The target is an ABM domain-containing protein from Mucilaginibacter: MTLYEFEALNLNEKADAVWRGAFLADREEDGRRIQLYSLPGCYVEVFYDTEANKIVEFRAFSNTQRLAPYLAQINFI

The starting design is a 79-residue minibinder: PSLRDLKIKVLNSNASLEELLIQYNAVEYQVMGEKGFRKMMRSNFKILFGEPSKKDKKALDKKADKRGEELKKVVKKLQ

Structure prediction before any mutation:
């Protein structure tokens, strides 16, 4: 699934596509939990508001350099 | 090998950024175990779809176990 095909999906379809992918990592930013999934042809971040208990946004990208923040969180020692 | 030894091997890998994340997932799987990993998969499902049904829980555990076997293979390659 290309980045552009993912962006055209409705919210239920986006959740289904993400679930068929592989969970890679999560991170936290400004009180949000962000989950990273690998899909065929793109990556998707799921932005989750933990106080509201709801998804705020799905962000798709293909640039692998955007994976770097997830590695920065890993405790190397 | 200890968890620390496995983490050091990931740091010394020439893997891509995605492969590094997969290797770290595999190391974290060693810490969580099967039960912990199933719990994580249920948490991820809840974020996307809400509370799982009884049928959903059975499918989730099967998906978690299948992924766990893949991650065990990744750890073996690091060793």
């Amino acid at each position: 699934m290309t980045l552009y095909e993912f962006e055209a999906l409705n919210l239920n379809e986006k959740a289904d596509a993400v679930w068929r992918g592989a969970f890679l990592a999560d991170r936290e930013e400004d009180g949000r939990r962000i989950q990273l999934y690998s899909l065929p042809g793109c990556y998707v971040e799921v932005f989750y508001d933990t106080e509201a208990n709801k998804i705020v946004e799905f962000r798709a990208f293909s640039n692998t350099q955007r994976l770097a923040p997830y590695l920065a969180q890993i405790n190397f020692i | 090998p200890s968890l620390r030894d496995l983490k050091i091997k990931v740091l010394n890998s020439n893997a891509s950024l995605e492969e590094l994340l997969i290797q770290y997932n595999a190391v974290e799987y060693q810490v969580m175990g099967e039960k912990g990993f199933r719990k994580m998969m249920r948490s991820n499902f809840k974020i996307l779809f809400g509370e799982p049904s009884k049928k959903d829980k059975k499918a989730l555990d099967k998906k978690a176990d299948k992924r766990g076997e893949e991650l065990k293979k990744v750890v073996k390659k690091l060793q």

The binder's first two helices lie against a largely hydrophobic stretch of the target from L67 to F76, and helix 2 also reaches the target's strands. Helices 3 and 4 gather around target W19, with helix 3 extending across the neighbouring strands. All structures and binding effects described here are computed, not measured.

## Round 1: E18G

Binder E18, in helix 2, hydrogen-bonds to target S38 and Y43. What happens when it becomes glycine?

The design ranks worse. Both bonds disappear, and binder L17 and L20 lose contacts with target L67 and L71, respectively. The glutamate probably anchors this helix, which glycine may also loosen.

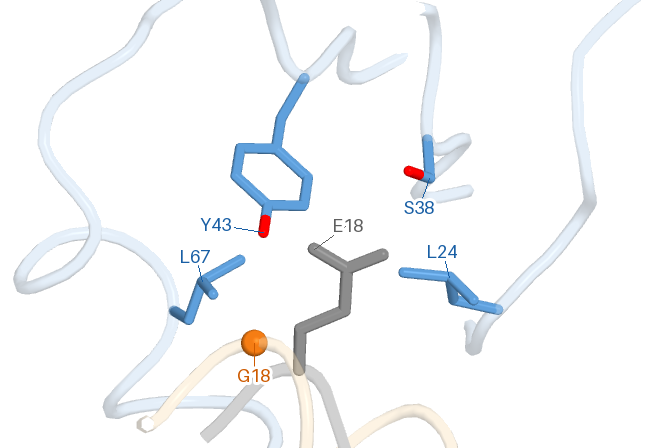
E18G near target L24, S38, Y43 and L67, with the old side chain gray, the new orange and target residues blue. Dashes in these pictures mark polar contacts in a single prediction; the description keeps to bonds found in a majority of the models.

## Round 2: F45M

In helix 3, binder F45 rests against target W19. How does methionine compare?

It ranks worse. M45 still reaches the tryptophan, but binder M41 no longer does. A flat aromatic ring may organize this packing better than a flexible chain.

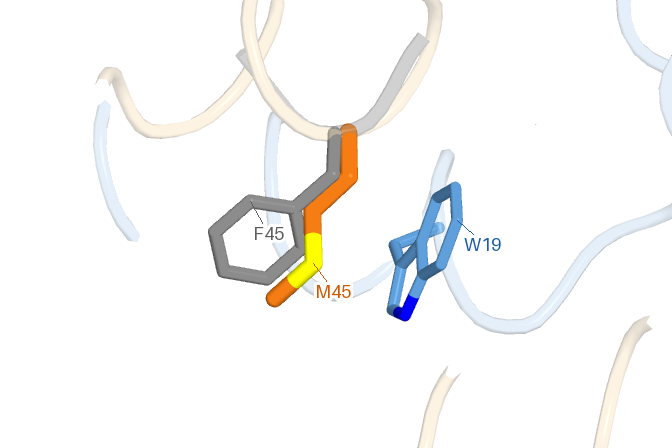
F45M beside target W19.

## Round 3: N44I

Binder N44, also in helix 3, hydrogen-bonds to target Q35. What does isoleucine do here?

This variant ranks far worse, and its placement on the target cannot be predicted reliably. Isoleucine branches close to the backbone and might fit poorly here, but there are no dependable contacts to confirm that.

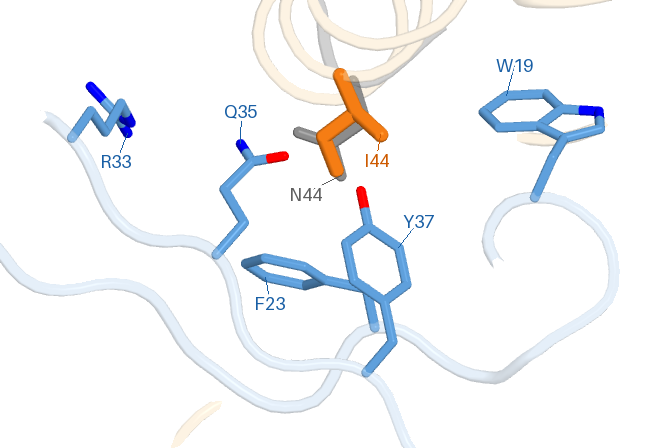
N44I with target W19, F23, R33, Q35 and Y37.

## Round 4: R67K

Binder R67, in helix 4, only grazes target A22 and F23. Does switching to lysine matter?

The ranking hardly moves. Lysine keeps the positive charge and brushes A22 alone, suggesting a peripheral position.

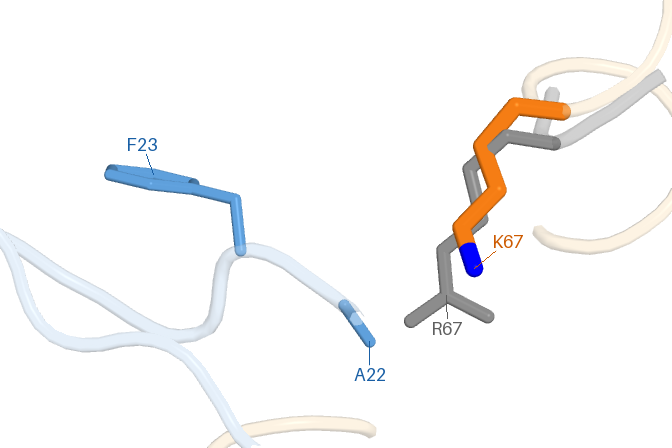
R67K near target A22 and F23.

## Round 5: L60I

Binder L60 meets target W19 from helix 4. What comes of exchanging it for its isomer, isoleucine?

The design ranks better, and L60I is carried forward in the current lead. I60 touches the same tryptophan, so the contacts do not explain the gain. Its shape may simply suit the ring more closely.

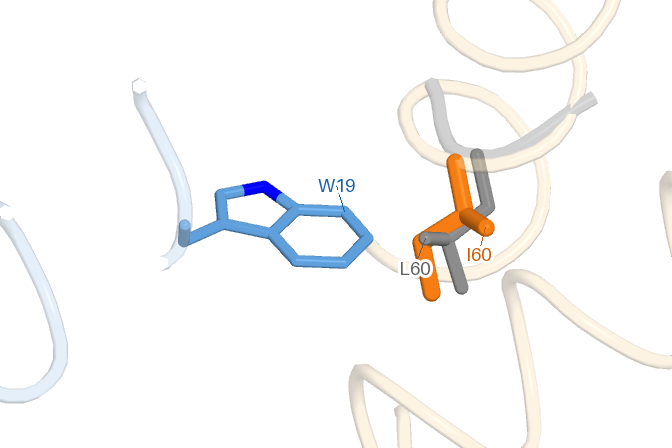
L60I beside target W19.

## Round 6: N44M and L48F

In helix 3, binder N44 bonds to target Q35, while L48 nestles among target A15, V18, W19 and V46. What if they become methionine and phenylalanine, respectively?

Together they rank worse. M44 trades the hydrogen bond for packing against target F23 and Y37. F48 keeps A15 and V18 but exchanges W19 and V46 for target Y37 and I55. The ring may be too bulky for leucine's niche, although neither substitution can be blamed alone.

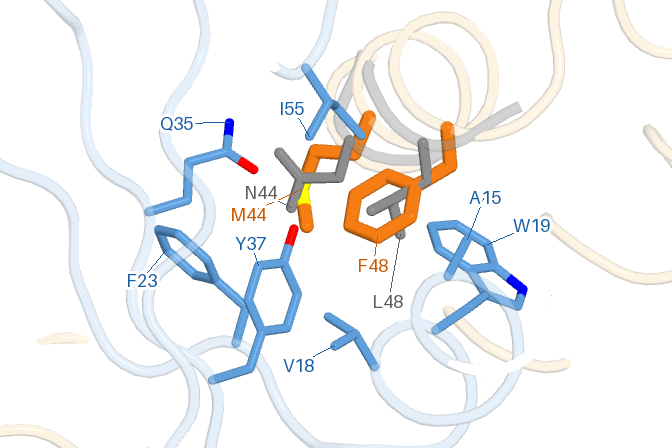
N44M and L48F with target A15, V18, W19, F23, Q35, Y37 and I55.

## Round 7: N44W

How does the design respond when binder N44, the partner of target Q35, becomes tryptophan?

It ranks about the same, so asparagine stays. W44 lies against target F23, which binder M40 stops touching, and some helix 2 contacts shift. New packing may offset the missing hydrogen bond, which suggests that isoleucine's problem is more about shape than lost polarity.

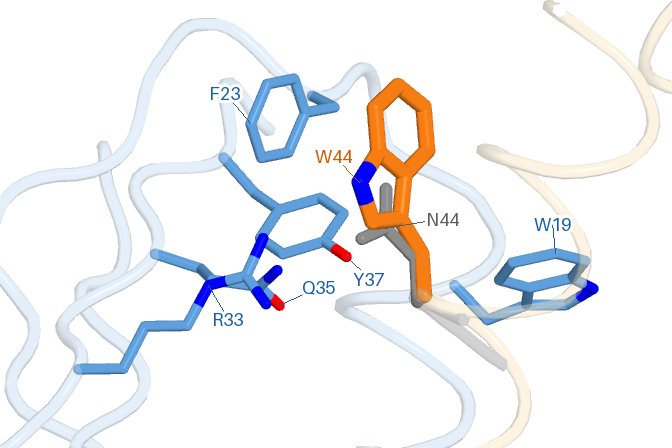
N44W with target W19, F23, R33, Q35 and Y37.

## Round 8: K7F

Binder K7, in helix 1, has no consistent target contact at this stage. What does phenylalanine change?

Very little changes in the ranking. The ring only skims target F76, probably burying too little surface to matter.

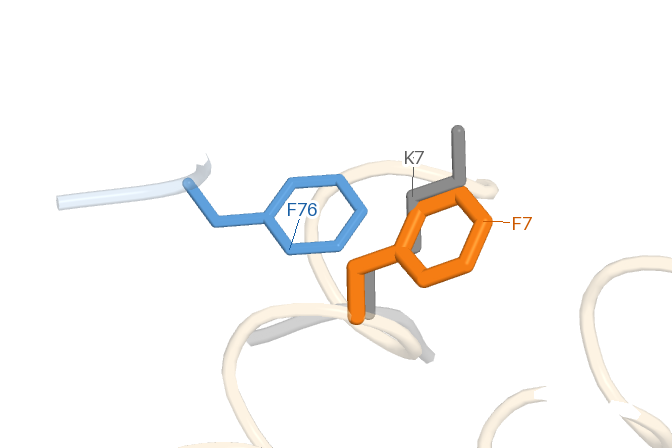
K7F near target F76.

## Round 9: N25Q

Binder N25, in helix 2, hydrogen-bonds to the backbone of target F23 and L24 and also leans on L24. How does glutamine, one carbon longer, fare?

It ranks better and joins the current lead. Q25 keeps only the bond to F23, while binder L48 picks up target F58. The longer amide may meet the strand with better geometry, though the contacts alone leave the reason open.

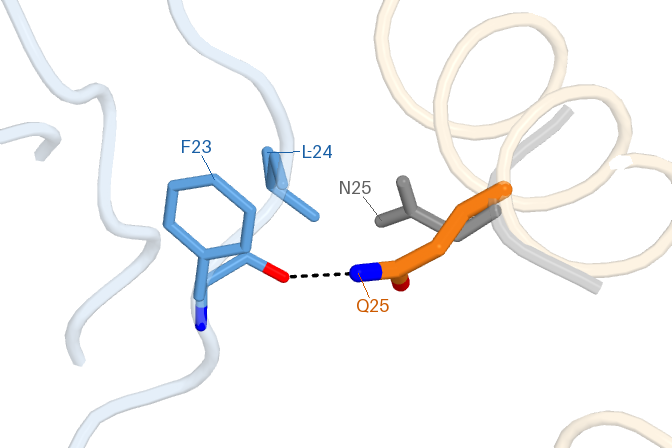
N25Q beside target F23 and L24.

## Round 10: R4W

In helix 1, binder R4 has no regular partner on the target. What happens with tryptophan there?

The variant ranks roughly level with the current lead. W4 reaches target I77, while binder L48 loses target F58. These changes may cancel, or both may be minor.

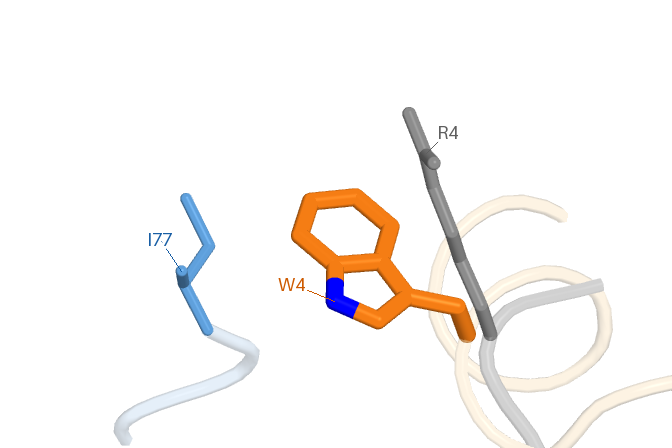
R4W near target I77.

## Round 11: L48P

Binder L48 now touches target A15, V18, W19, V46 and F58. What is the effect of proline?

The design ranks far worse. P48 retains only A15, and binder F49 loses target D16, despite new contacts for binder I47 and K63. Proline probably leaves the hydrophobic pocket underfilled and, lacking a backbone NH, disturbs helix 3.

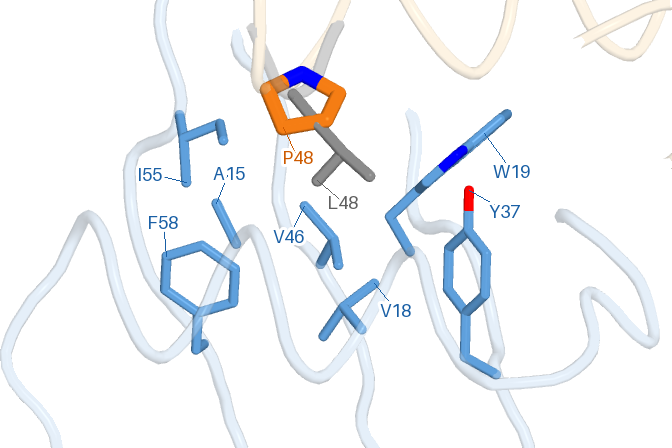
L48P with target A15, V18, W19, Y37, V46, I55 and F58.

## Round 12: L17D and L20K

In helix 2, binder L17 touches target L67 and L71, and binder L20 touches L71. What if they become aspartate and lysine, respectively?

The pair ranks better, and both enter the current lead. The new residues keep the same partners, and binder L48 loses target F58, so the contacts offer no clear explanation. Opposite charges three residues apart could stabilize the helix through a salt bridge, but the two contributions cannot be separated.

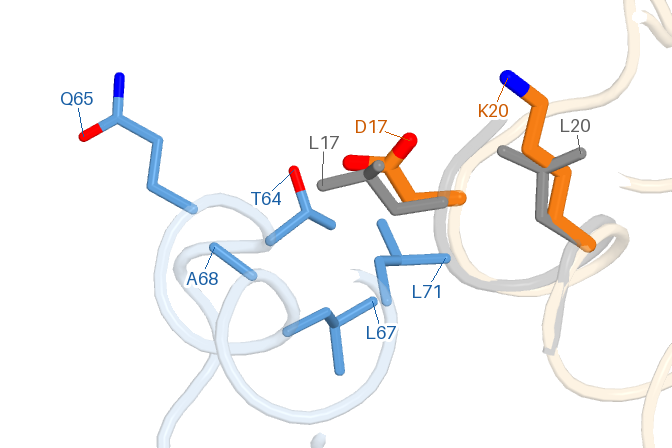
L17D and L20K with target T64, Q65, L67, A68 and L71.

## Round 13: F45W

Binder F45 still sits against target W19. How does the larger tryptophan compare?

The two rank about equally, and phenylalanine stays. W45 keeps the contact with W19. Alongside the methionine result, this suggests a preference for an aromatic ring, with some freedom in size.

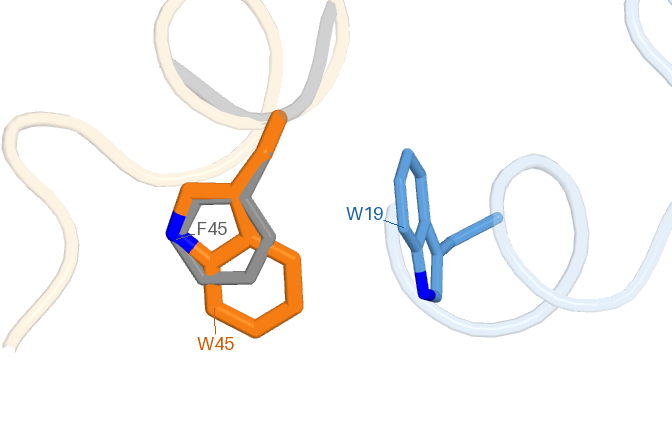
F45W beside target W19.

## Round 14: L21I and I22L

In helix 2, binder L21 contacts target L67, Y70 and L71, while I22 contacts target L24. What if the two trade side chains?

The ranking is essentially unchanged. I21 keeps its partners and adds L24, which binder Q25 also touches, while L22 loses steady contact. The packing seems merely redistributed, and the swap is not kept.

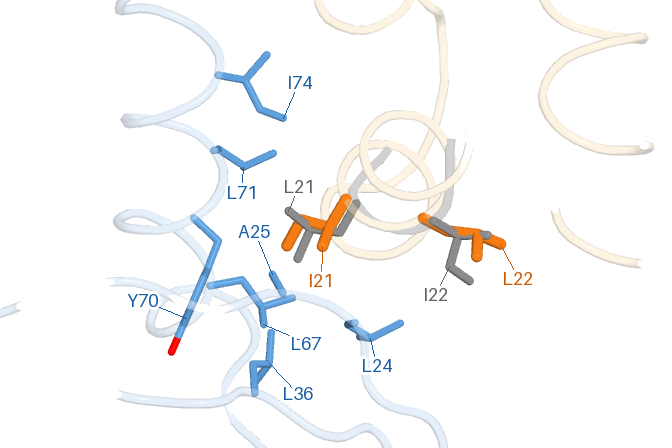
L21I and I22L with target L24, A25, L36, L67, Y70, L71 and I74.

## Round 15: L48P

With D17 and K20 in the binder, L48 touches target A15, V18, W19 and V46. How does proline fare in this setting?

It ranks worse. P48 only brushes target A15 and I55, and binder F49 again loses target D16. Binder I47 gains target Q35 and I55, apparently too little to make up for the vacated pocket and likely helix strain.

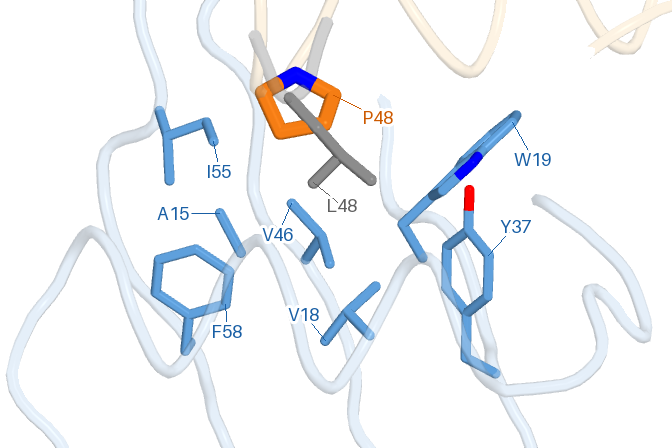
L48P among target A15, V18, W19, Y37, V46, I55 and F58.

## Round 16: K63R

Binder K63, in helix 4, lies along target W19 and hydrogen-bonds to its backbone. What does arginine do in its place?

The design ranks about the same, so lysine remains. R63 keeps both interactions, bonds to the backbone of target G21 and touches target R20. Bringing two positive side chains together may offset the added contacts.

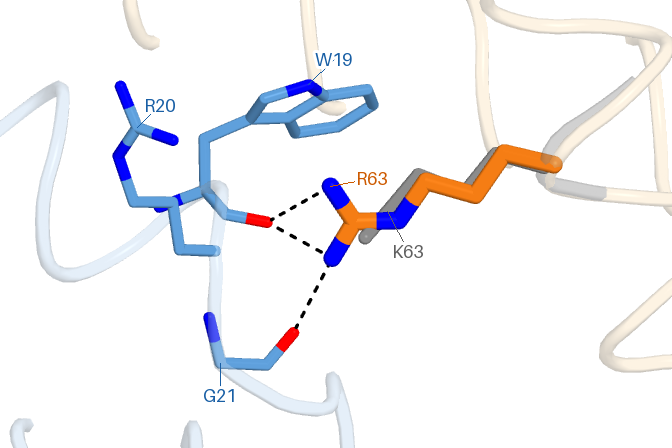
K63R with target W19, R20 and G21.

## Round 17: I47V

Binder I47, in helix 3, rests on target R33 and Y48. Does shortening it to valine make a difference?

It makes no appreciable difference to the ranking and is not kept. V47 touches target Q35 and Y48, while binder S43 and N44 form hydrogen bonds to R33, possibly compensating for the smaller side chain.

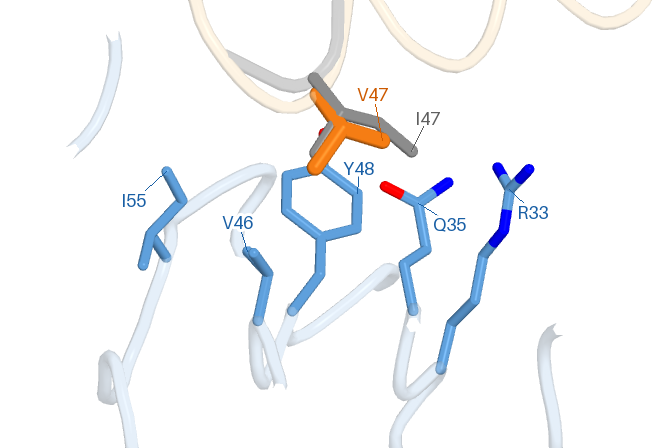
I47V with target R33, Q35, V46, Y48 and I55.

## Round 18: F49H

Binder F49, in helix 3, covers target A15, D16 and W19. How does histidine compare?

It ranks about even, leaving the current lead in place. H49 keeps the same partners, although binder I47 loses target R33. A flat ring seems sufficient here, even a more polar one.

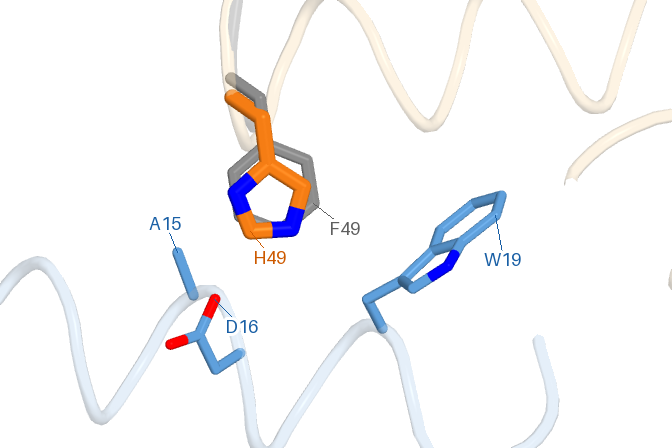
F49H beside target A15, D16 and W19.

## What this target wants

The best design overall comes from round 12 and carries L17D, L20K, N25Q and L60I: PSLRDLKIKVLNSNASDEEKLIQYQAVEYQVMGEKGFRKMMRSNFKILFGEPSKKDKKAIDKKADKRGEELKKVVKKLQ

It ranks far better than the start, and its interface is predicted with confidence.

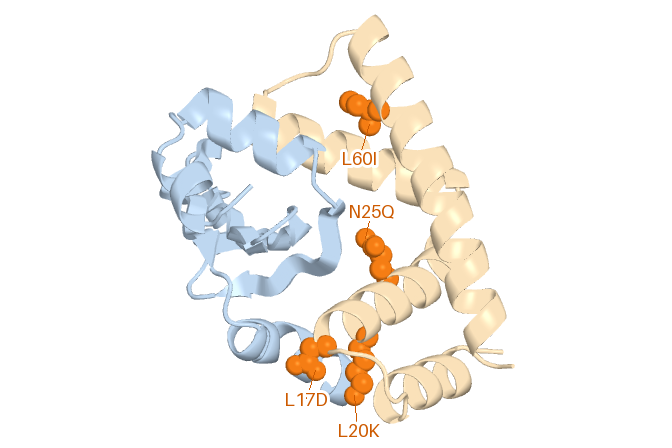
The final complex, with the target pale blue, the binder pale orange and side chains that differ from the start as orange spheres.

The predictions favor a binder that surrounds target W19 with well-fitted side chains. On the binder, that means leucine at 48 for the adjoining hydrophobic pocket, an aromatic at 45, phenylalanine or histidine at 49, isoleucine over leucine at 60, and lysine or arginine at 63 to reach the target backbone.

Along binder helix 2, they favor glutamate at 18 for target S38 and Y43, and glutamine at 25 for the backbone of target F23. An aliphatic residue at 21 and the D17 and K20 pair suit the target helix around L67 and L71. In helix 3, binder position 44 accepts either asparagine's hydrogen bond or tryptophan's packing.

The substitutions predicted to weaken binding are glycine at 18, isoleucine at 44, methionine at 45, proline at 48, and N44M combined with L48F. Adding aromatic bulk at binder positions 4 or 7 brings no computed benefit.